# A minibinder against a Ligilactobacillus S18 acetyltransferase

An aspartate in a loop of the target stands out at this site, with two arginines, a lysine and a glutamine of the starting binder gathered around it. The target is ribosomal-protein-S18p-alanine acetyltransferase from Ligilactobacillus, possibly a single domain of it, and the binder is a 66-residue minibinder. All structures and outcomes here are computed rather than measured, so real binding may differ.

Target sequence: MAHTLKNIKERLANKIKVIFQDKSLDFDNKDIVINGVDYFLCRNVISTIPEMVAVEQRSQSEEDIWNYNTFQLCMRDQKKALYFGLRQDDQLIGFIGCRVNASMTRMRIMRLSVLPYPDREKVAVTLVNTLFDKAAETGVRSVFVQVRTGQERLGEFYRNIGFKKAETAKNSELNNEVIKYQFLVSEK

Starting binder: MAKLTREERTERQELKHFIYIKLQDAFEASISPLMGTGAIEEYYFYVSPRLRQMTLDELRELAKEV

In silico complex, binder last:
Amino acid sequence: MAHTLKNIKERLANKIKVIFQDKSLDFDNKDIVINGVDYFLCRNVISTIPEMVAVEQRSQSEEDIWNYNTFQLCMRDQKKALYFGLRQDDQLIGFIGCRVNASMTRMRIMRLSVLPYPDREKVAVTLVNTLFDKAAETGVRSVFVQVRTGQERLGEFYRNIGFKKAETAKNSELNNEVIKYQFLVSEK
Amino acid sequence: MAKLTREERTERQELKHFIYIKLQDAFEASISPLMGTGAIEEYYFYVSPRLRQMTLDELRELAKEV
């Protein structure tokens, strides 16, 4: 009993330390210039969730907003989830989030949201291209995203970046039909 | 006033995260069983903007106290 309780407390302390240091998907913060504007490219963490929700509220339709709990669940496993964004004067302008599968061979874009500023599309492209660089560094072979069939402009955005429509399994037609788009990460 | 370096911008994000987690832990430890639905979300949405408004020096000083 006392031995087991001590182990539980030590595991909780280690989880707190892991929040600050664990980067199984490492990410280097850096300065980026987009169309003459300075941005800070920076990993997002649990404390970033209120800012990401604020971006959602200004950039997504009301019915499609991710709330605090959604981000918390999606970011729980920091070994397989990576969220990062672009900040202007410490304001979060846009972010992207992804998850890798257990074998680290496939990466799914979970969310992409950018404030409706003039350079919105260039910011979105920069975020996706940064994710591609990270996928290549990690050894991931493909990146994919699911787009609802009614979101034609979002599908066009991904196709213009270089994603290709993948085959759809008929068994997944029932709820919120989606189109899977895939990008094959080059071997070098 | 000079702009923050990349390292100082990184420190700023790390300090905001550290303070946020410390305040979250303290808030959760002080919560009564009578806590209302959404009170936790209102707390988090209150804290994050205040941390963004603080300077790096203010964040450094606050981190010593949490």
């Amino acid at each position: 009993m006392a031995h087991t309780l001590k182990n539980i407390k030590e595991r909780l302390a280690n989880k707190i330390k892991v929040i600050f240091q664990d980067k199984s998907l490492d990410f280097d913060n850096k300065d980026i210039v987009i169309n003459g504007v300075d941005y800070f490219l920076c990993r997002n963490v649990i404390s970033t969730i209120p800012e990401m929700v604020a971006v959602e509220q200004r950039s997504q339709s009301e019915e499609d907003i991710w709330n605090y709990n959604t981000f918390q669940l999606c970011m729980r496993d920091q070994k397989k989830a990576l969220y990062f964004g672009l900040r202007q004067d410490d304001q979060l302008i846009g972010f992207i989030g992804c998850r890798v599968n257990a074998s680290m061979t496939r990466m799914r874009i979970m969310r992409l949201s950018v404030l409706p500023y003039p350079d919105r599309e260039k910011v979105a492209v920069t975020l996706v291209n940064t994710l591609f660089d990270k996928a290549a560094e990690t050894g991931v072979r493909s990146v994919f995203v699911q787009v609802r069939t009614g979101q034609e402009r979002l599908g066009e955005f991904y196709r213009n970046i270089g994603f290709k429509k993948a085959e759809t399994a008929k068994n997944s037609e029932l709820n919120n039909e989606v189109i899977k788009y895939q990008f094959l990460v080059s071997e070098k | 006033m000079a702009k923050l370096t990349r390292e100082e911008r990184t420190e700023r994000q790390e300090l905001k995260h550290f303070i946020y987690i410390k305040l979250q832990d303290a808030f959760e430890a002080s919560i009564s069983p009578l806590m209302g639905t959404g009170a936790i979300e209102e707390y988090y949405f209150y804290v994050s903007p205040r941390l963004r408004q603080m300077t790096l020096d203010e964040l450094r000083e606050l981190a010593k106290e949490v």

The aspartate is target D90, met by R12, Q13 and K16 from binder helix 1 and R52 from helix 2. Helix 1 also runs past target F40 and S47, while helix 2 covers target P50, V53 and Y68. Each mutant is built on, and compared with, the best design so far, called the template.

## Along helix 1

The substitution T10->N changes a binder threonine that hydrogen-bonds to target N29. It is predicted to be tolerated, and the template stays as it is. Asparagine makes a hydrogen bond to the same partner, so either small polar side chain seems to serve.

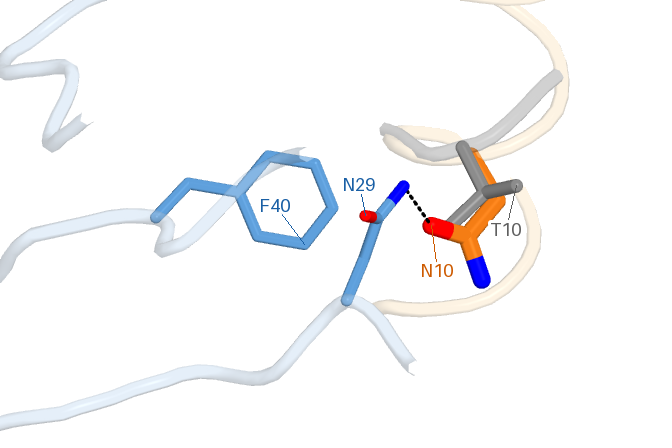
T10->N near target N29 and F40, with the old side chain in gray, the new one in orange and target residues in blue. Throughout, dashed lines are the polar contacts of just the one model drawn; the text goes by what most predictions agree on, which may be fewer bonds.

F18->V shrinks a helix 1 phenylalanine that has no consistent contact with the target. Predicted affinity hardly moves, and F18 is retained. The valine only grazes target I16, while binder R52 loses its hydrogen bond to the target D90 backbone and its contact with Q91. The ring probably contributes little at this stage.

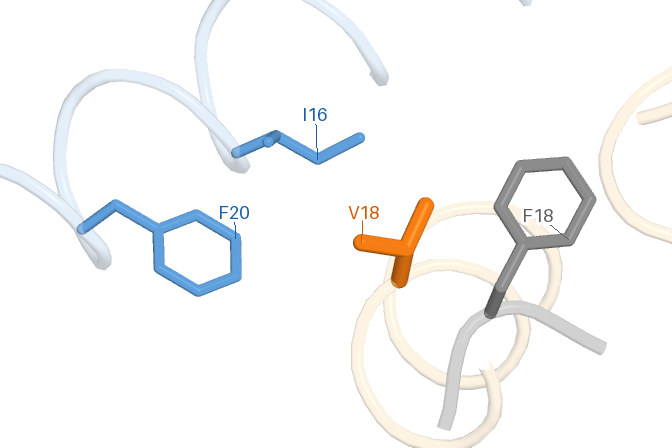
F18->V beside target I16 and F20.

## The patch around target S47, P50 and Y68

Y20->F and Y44->A replace two binder tyrosines together. Y20, on helix 1, rests against target S47 and P50 and hydrogen-bonds to target Y68, which Y44 also touches from helix 2. The modelled interaction gets stronger, and this mutant becomes the template. Binder F20 keeps only the S47 contact, and A44 still reaches Y68. Less crowding around Y68 may let the helices settle better, but neither substitution can be credited alone.

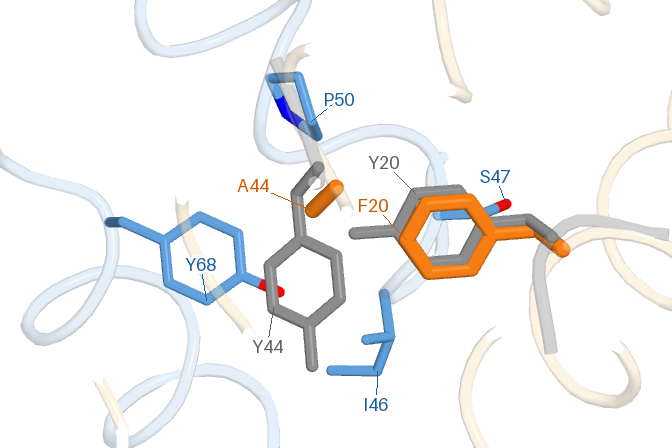
Y20->F and Y44->A with target I46, S47, P50 and Y68.

On helix 2, F45->I is paired with R52->A. Binder F45 covers target P50, V53 and Y68, while R52 hydrogen-bonds to the backbone of target D89 and D90 and leans on D90 and Q91. Predicted affinity falls sharply, and both substitutions are dropped. The isoleucine scarcely reaches P50, and the alanine scarcely reaches D90. Helix 2 seems to lose two supports at once, though their shares of the loss cannot be separated.

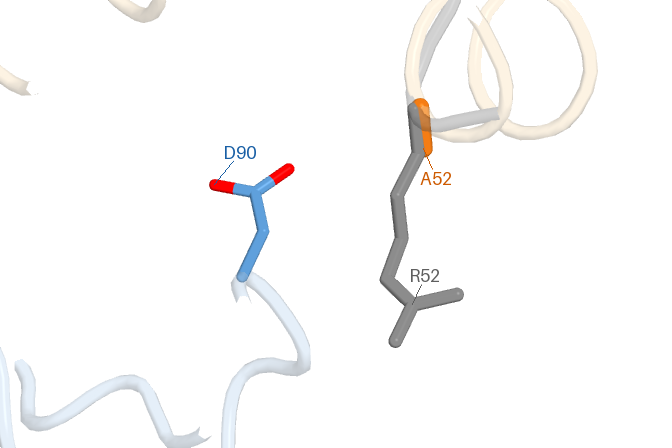
R52->A near target D90, with the old binder laid onto the new pose.

H17->L replaces a helix 1 histidine that touches target V45 and S47 and hydrogen-bonds to the serine. This mutant ranks lower and is set aside. Leucine lies against target F20 and V45, and binder S48 gains a hydrogen bond to the S47 backbone. The leucine side chain cannot bond to S47 itself, which probably explains the cost.

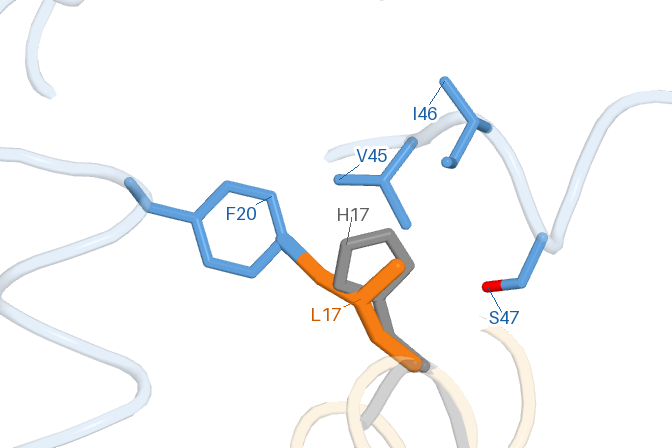
H17->L among target F20, V45, I46 and S47, with the old binder superposed on the new pose.

## The edge of helix 2 and the target D90 loop

Binder T37, on helix 2, has no steady partner on the target. With T37->N the ranking is about level, so the template is unchanged. The asparagine finds no partner either, as suits a position outside the interface. Binder R52 gives up its bond to the target D89 backbone without evident cost.

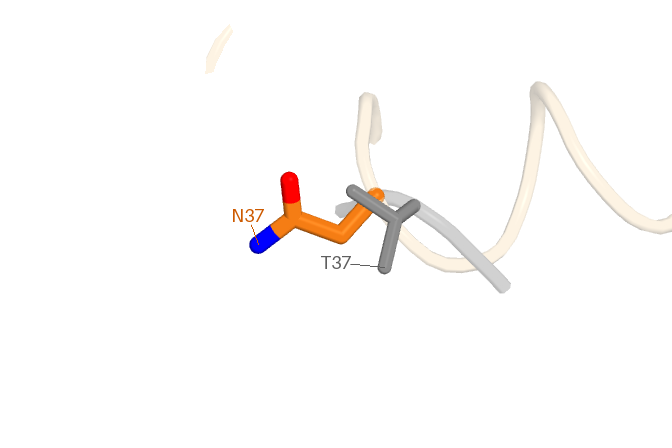
T37->N, with no target residue close enough to be drawn.

R12->P removes a helix 1 arginine that forms a salt bridge with target D90. The substitution is predicted to be severely damaging and is discarded. No reliable pose emerges, so new contacts cannot be read. Proline lacks both the positive charge and the backbone NH that a helix needs, so it may distort helix 1 as well as break the bridge.

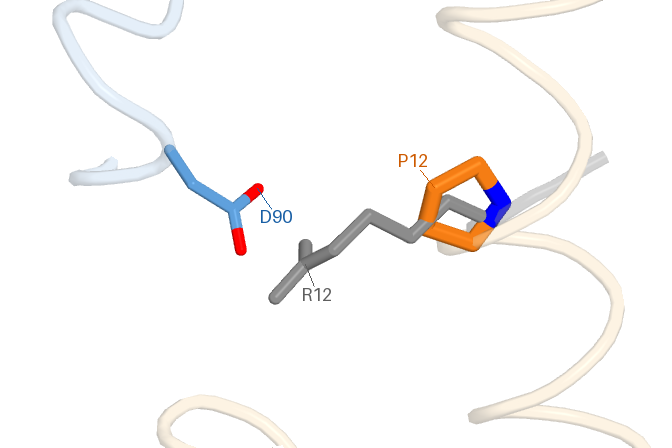
R12->P beside target D90.

R52->Y puts a ring in place of the binder arginine that bonds to the backbone of target D89 and D90 and lies against D90 and Q91. The modelled interaction gets much weaker, and R52 stays. Tyrosine still touches D90 and Q91 but makes neither hydrogen bond. Other mutants lose such bonds without penalty, so the missing positive charge beside this acidic loop may matter more.

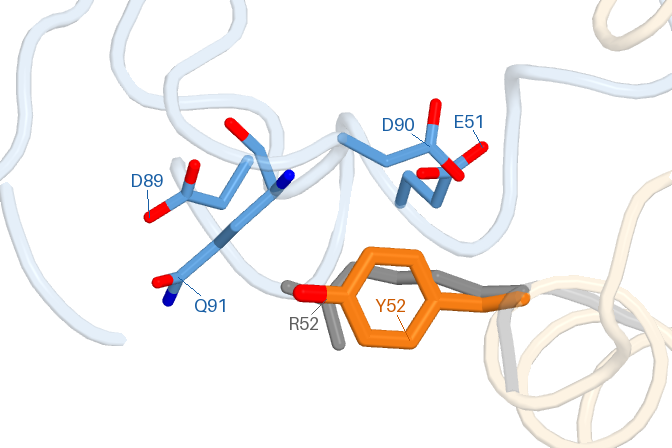
R52->Y with target E51, D89, D90 and Q91, the old binder overlaid on the new pose.

Q13->N shortens by one methylene a helix 1 glutamine that contacts target C42 and R87 and hydrogen-bonds to D90. Predicted affinity falls, so the glutamine is kept. Asparagine only brushes target F40, C42 and D90. Binder H17 and R52 also lose contacts, although R52 gains a salt bridge to target E51. The shorter side chain apparently cannot span the gap.

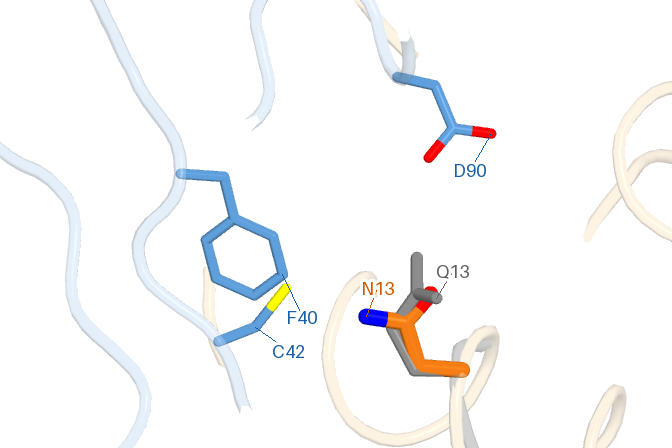
Q13->N near target F40, C42 and D90, with the old binder laid onto the new pose.

## The middle of helix 2

A44->W places a large ring where the binder's alanine touches target Y68. The mutant ranks lower, leaving A44 in the template. Tryptophan contacts target P50 as well as Y68, and further contacts appear elsewhere, including a salt bridge from binder K3 to target D38. These gains do not explain the result, though the bulk may hinder the seating of helix 2.

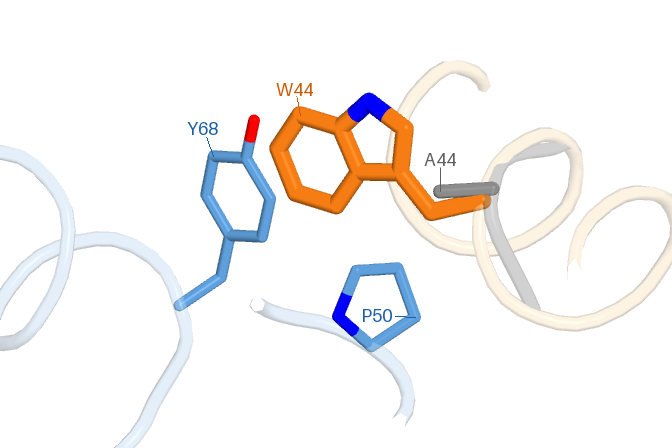
A44->W against target P50 and Y68, with the old binder superposed on the new pose.

E42->G strips the side chain from a binder glutamate that makes no lasting target contact. It is predicted to be advantageous and enters the template. Glycine makes no lasting contact either, but binder F18 now meets target I19, and binder S48 bonds to the target S47 backbone, while R52 loses its bond to target D89. The effect looks indirect, perhaps a small adjustment of the helix or the removal of a negative charge.

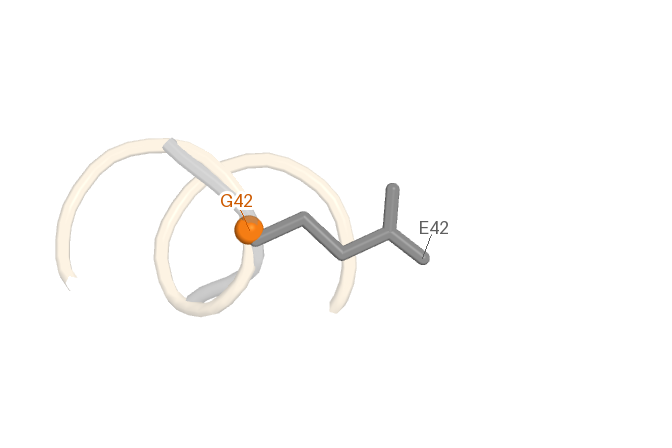
E42->G, with the old binder overlaid on the new pose and no target residue near enough to be drawn.

## Helix 1, from target K30 to target I19

R6->F changes an arginine near the start of helix 1 that lies against target K30. The modelled interaction gets stronger, and F6 is carried forward. The ring spreads over target N29, K30, D31 and F40. Farther along, binder Q13 gains a contact with target F20, and binder H17 and I21 reach target I19. The benefit plausibly comes from broader packing and from no longer holding a positive charge beside a lysine.

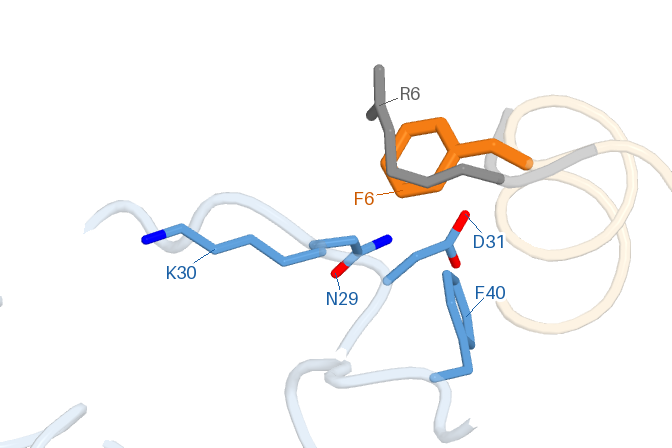
R6->F with target N29, K30, D31 and F40.

H17->W enlarges the binder histidine, which now touches target I19, F20, V45 and S47 and still hydrogen-bonds to S47. This substitution is predicted to be damaging and is not adopted. Tryptophan sits against target I19, F20, K23 and V45 but loses S47. As with leucine, hydrophobic contact does not seem to make up for that hydrogen bond.

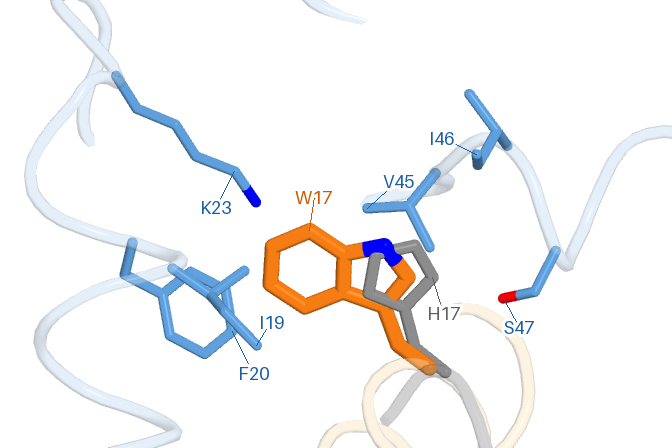
H17->W among target I19, F20, K23, V45, I46 and S47.

Q13->E and H17->Q come together. Binder Q13 touches target F20, C42 and R87 and bonds to D90, while H17 touches target I19, F20 and V45 and bonds to S47. Predicted affinity is about the same, and the template stands. The pose shifts, with E13 close to the like-charged D90, and binder R52 gains a salt bridge to D90 as K16 loses one. Q17 touches V45 and hydrogen-bonds to both the side chain and backbone of S47. That fits a need for a polar partner at position 17, but the two substitutions may be offsetting each other.

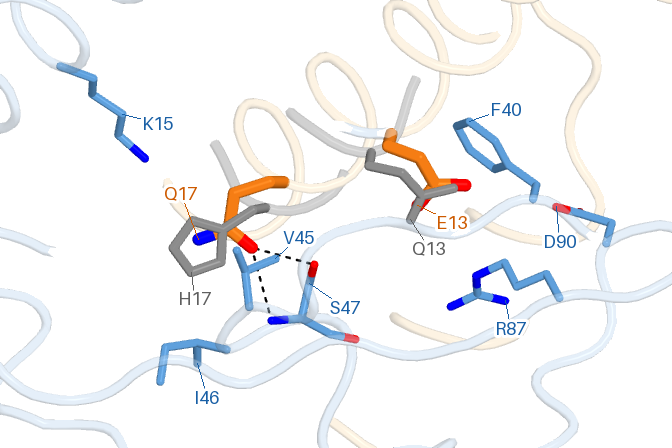
Q13->E and H17->Q with target residues including V45, S47, R87 and D90.

F20->L and I21->Y alter neighbours on binder helix 1, which rest on target S47 and I19 respectively. The pair ranks lower, and neither is kept. Each new side chain retains its partner, but binder Q13 and E14 come away from target F20, and H17 from target I19. New polar contacts include a salt bridge from binder K16 to target E51. Looser packing on target I19 and F20 may be the cause, and either substitution could be responsible.

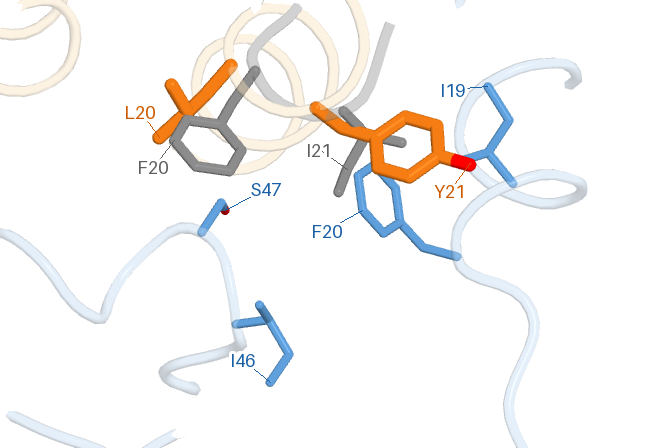
Binder F20->L and I21->Y beside target I19, F20, I46 and S47.

T10->N recurs on the current template, where the binder threonine still hydrogen-bonds to target N29. The modelled interaction is essentially unchanged, and T10 remains. Asparagine again preserves the bond, which probably accounts for the tolerance, even though binder Q13 and H17 lose contact with target F20, and binder F18 with target K15.

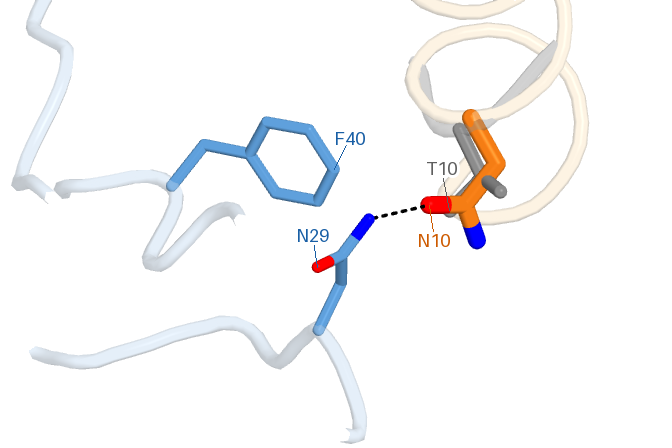
T10->N beside target N29 and F40.

## The whole interface

The best design carries R6->F, Y20->F, E42->G and Y44->A. It ranks far higher than the starting binder, and its interface is predicted with confidence.

Final binder: MAKLTFEERTERQELKHFIFIKLQDAFEASISPLMGTGAIEGYAFYVSPRLRQMTLDELRELAKEV

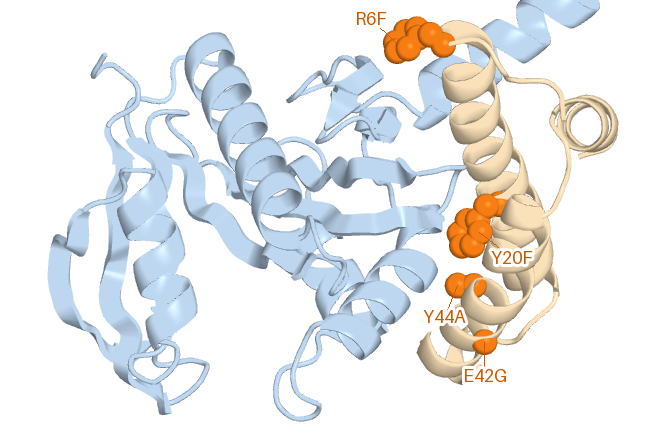
The final complex, with the target in pale blue, the binder in pale orange and side chains that differ from the start as orange spheres.

The predictions favor a binder that surrounds target D90 with long positive or polar side chains, here R12, Q13, K16 and R52. Position 13 appears to need the reach of glutamine. At position 52, arginine is strongly preferred to tyrosine, even though it only rests against D90 in the final model. Position 17 favors a side chain that can hydrogen-bond to target S47, such as histidine or possibly glutamine, and position 10 accepts threonine or asparagine opposite target N29.

Around these polar contacts, the favored design uses aromatic rings. Binder F6 covers target K30 and F40, next to the salt bridge from binder R9 to target D31, and binder F45 covers target P50, V53 and Y68. Binder F18 ends up against target L12, K15, I16 and I19, although valine is tolerated there in the starting design. Phenylalanine at binder position 20 with alanine at 44 is favored as a pair, and glycine at 42 seems to help indirectly.

The predictions argue against proline at binder position 12, a shortened amide at 13, leucine or tryptophan at 17, tryptophan at 44 and tyrosine at 52. They also disfavor F45->I with R52->A, and F20->L with I21->Y. Extra contact from a larger side chain is not by itself enough to raise predicted affinity at this site.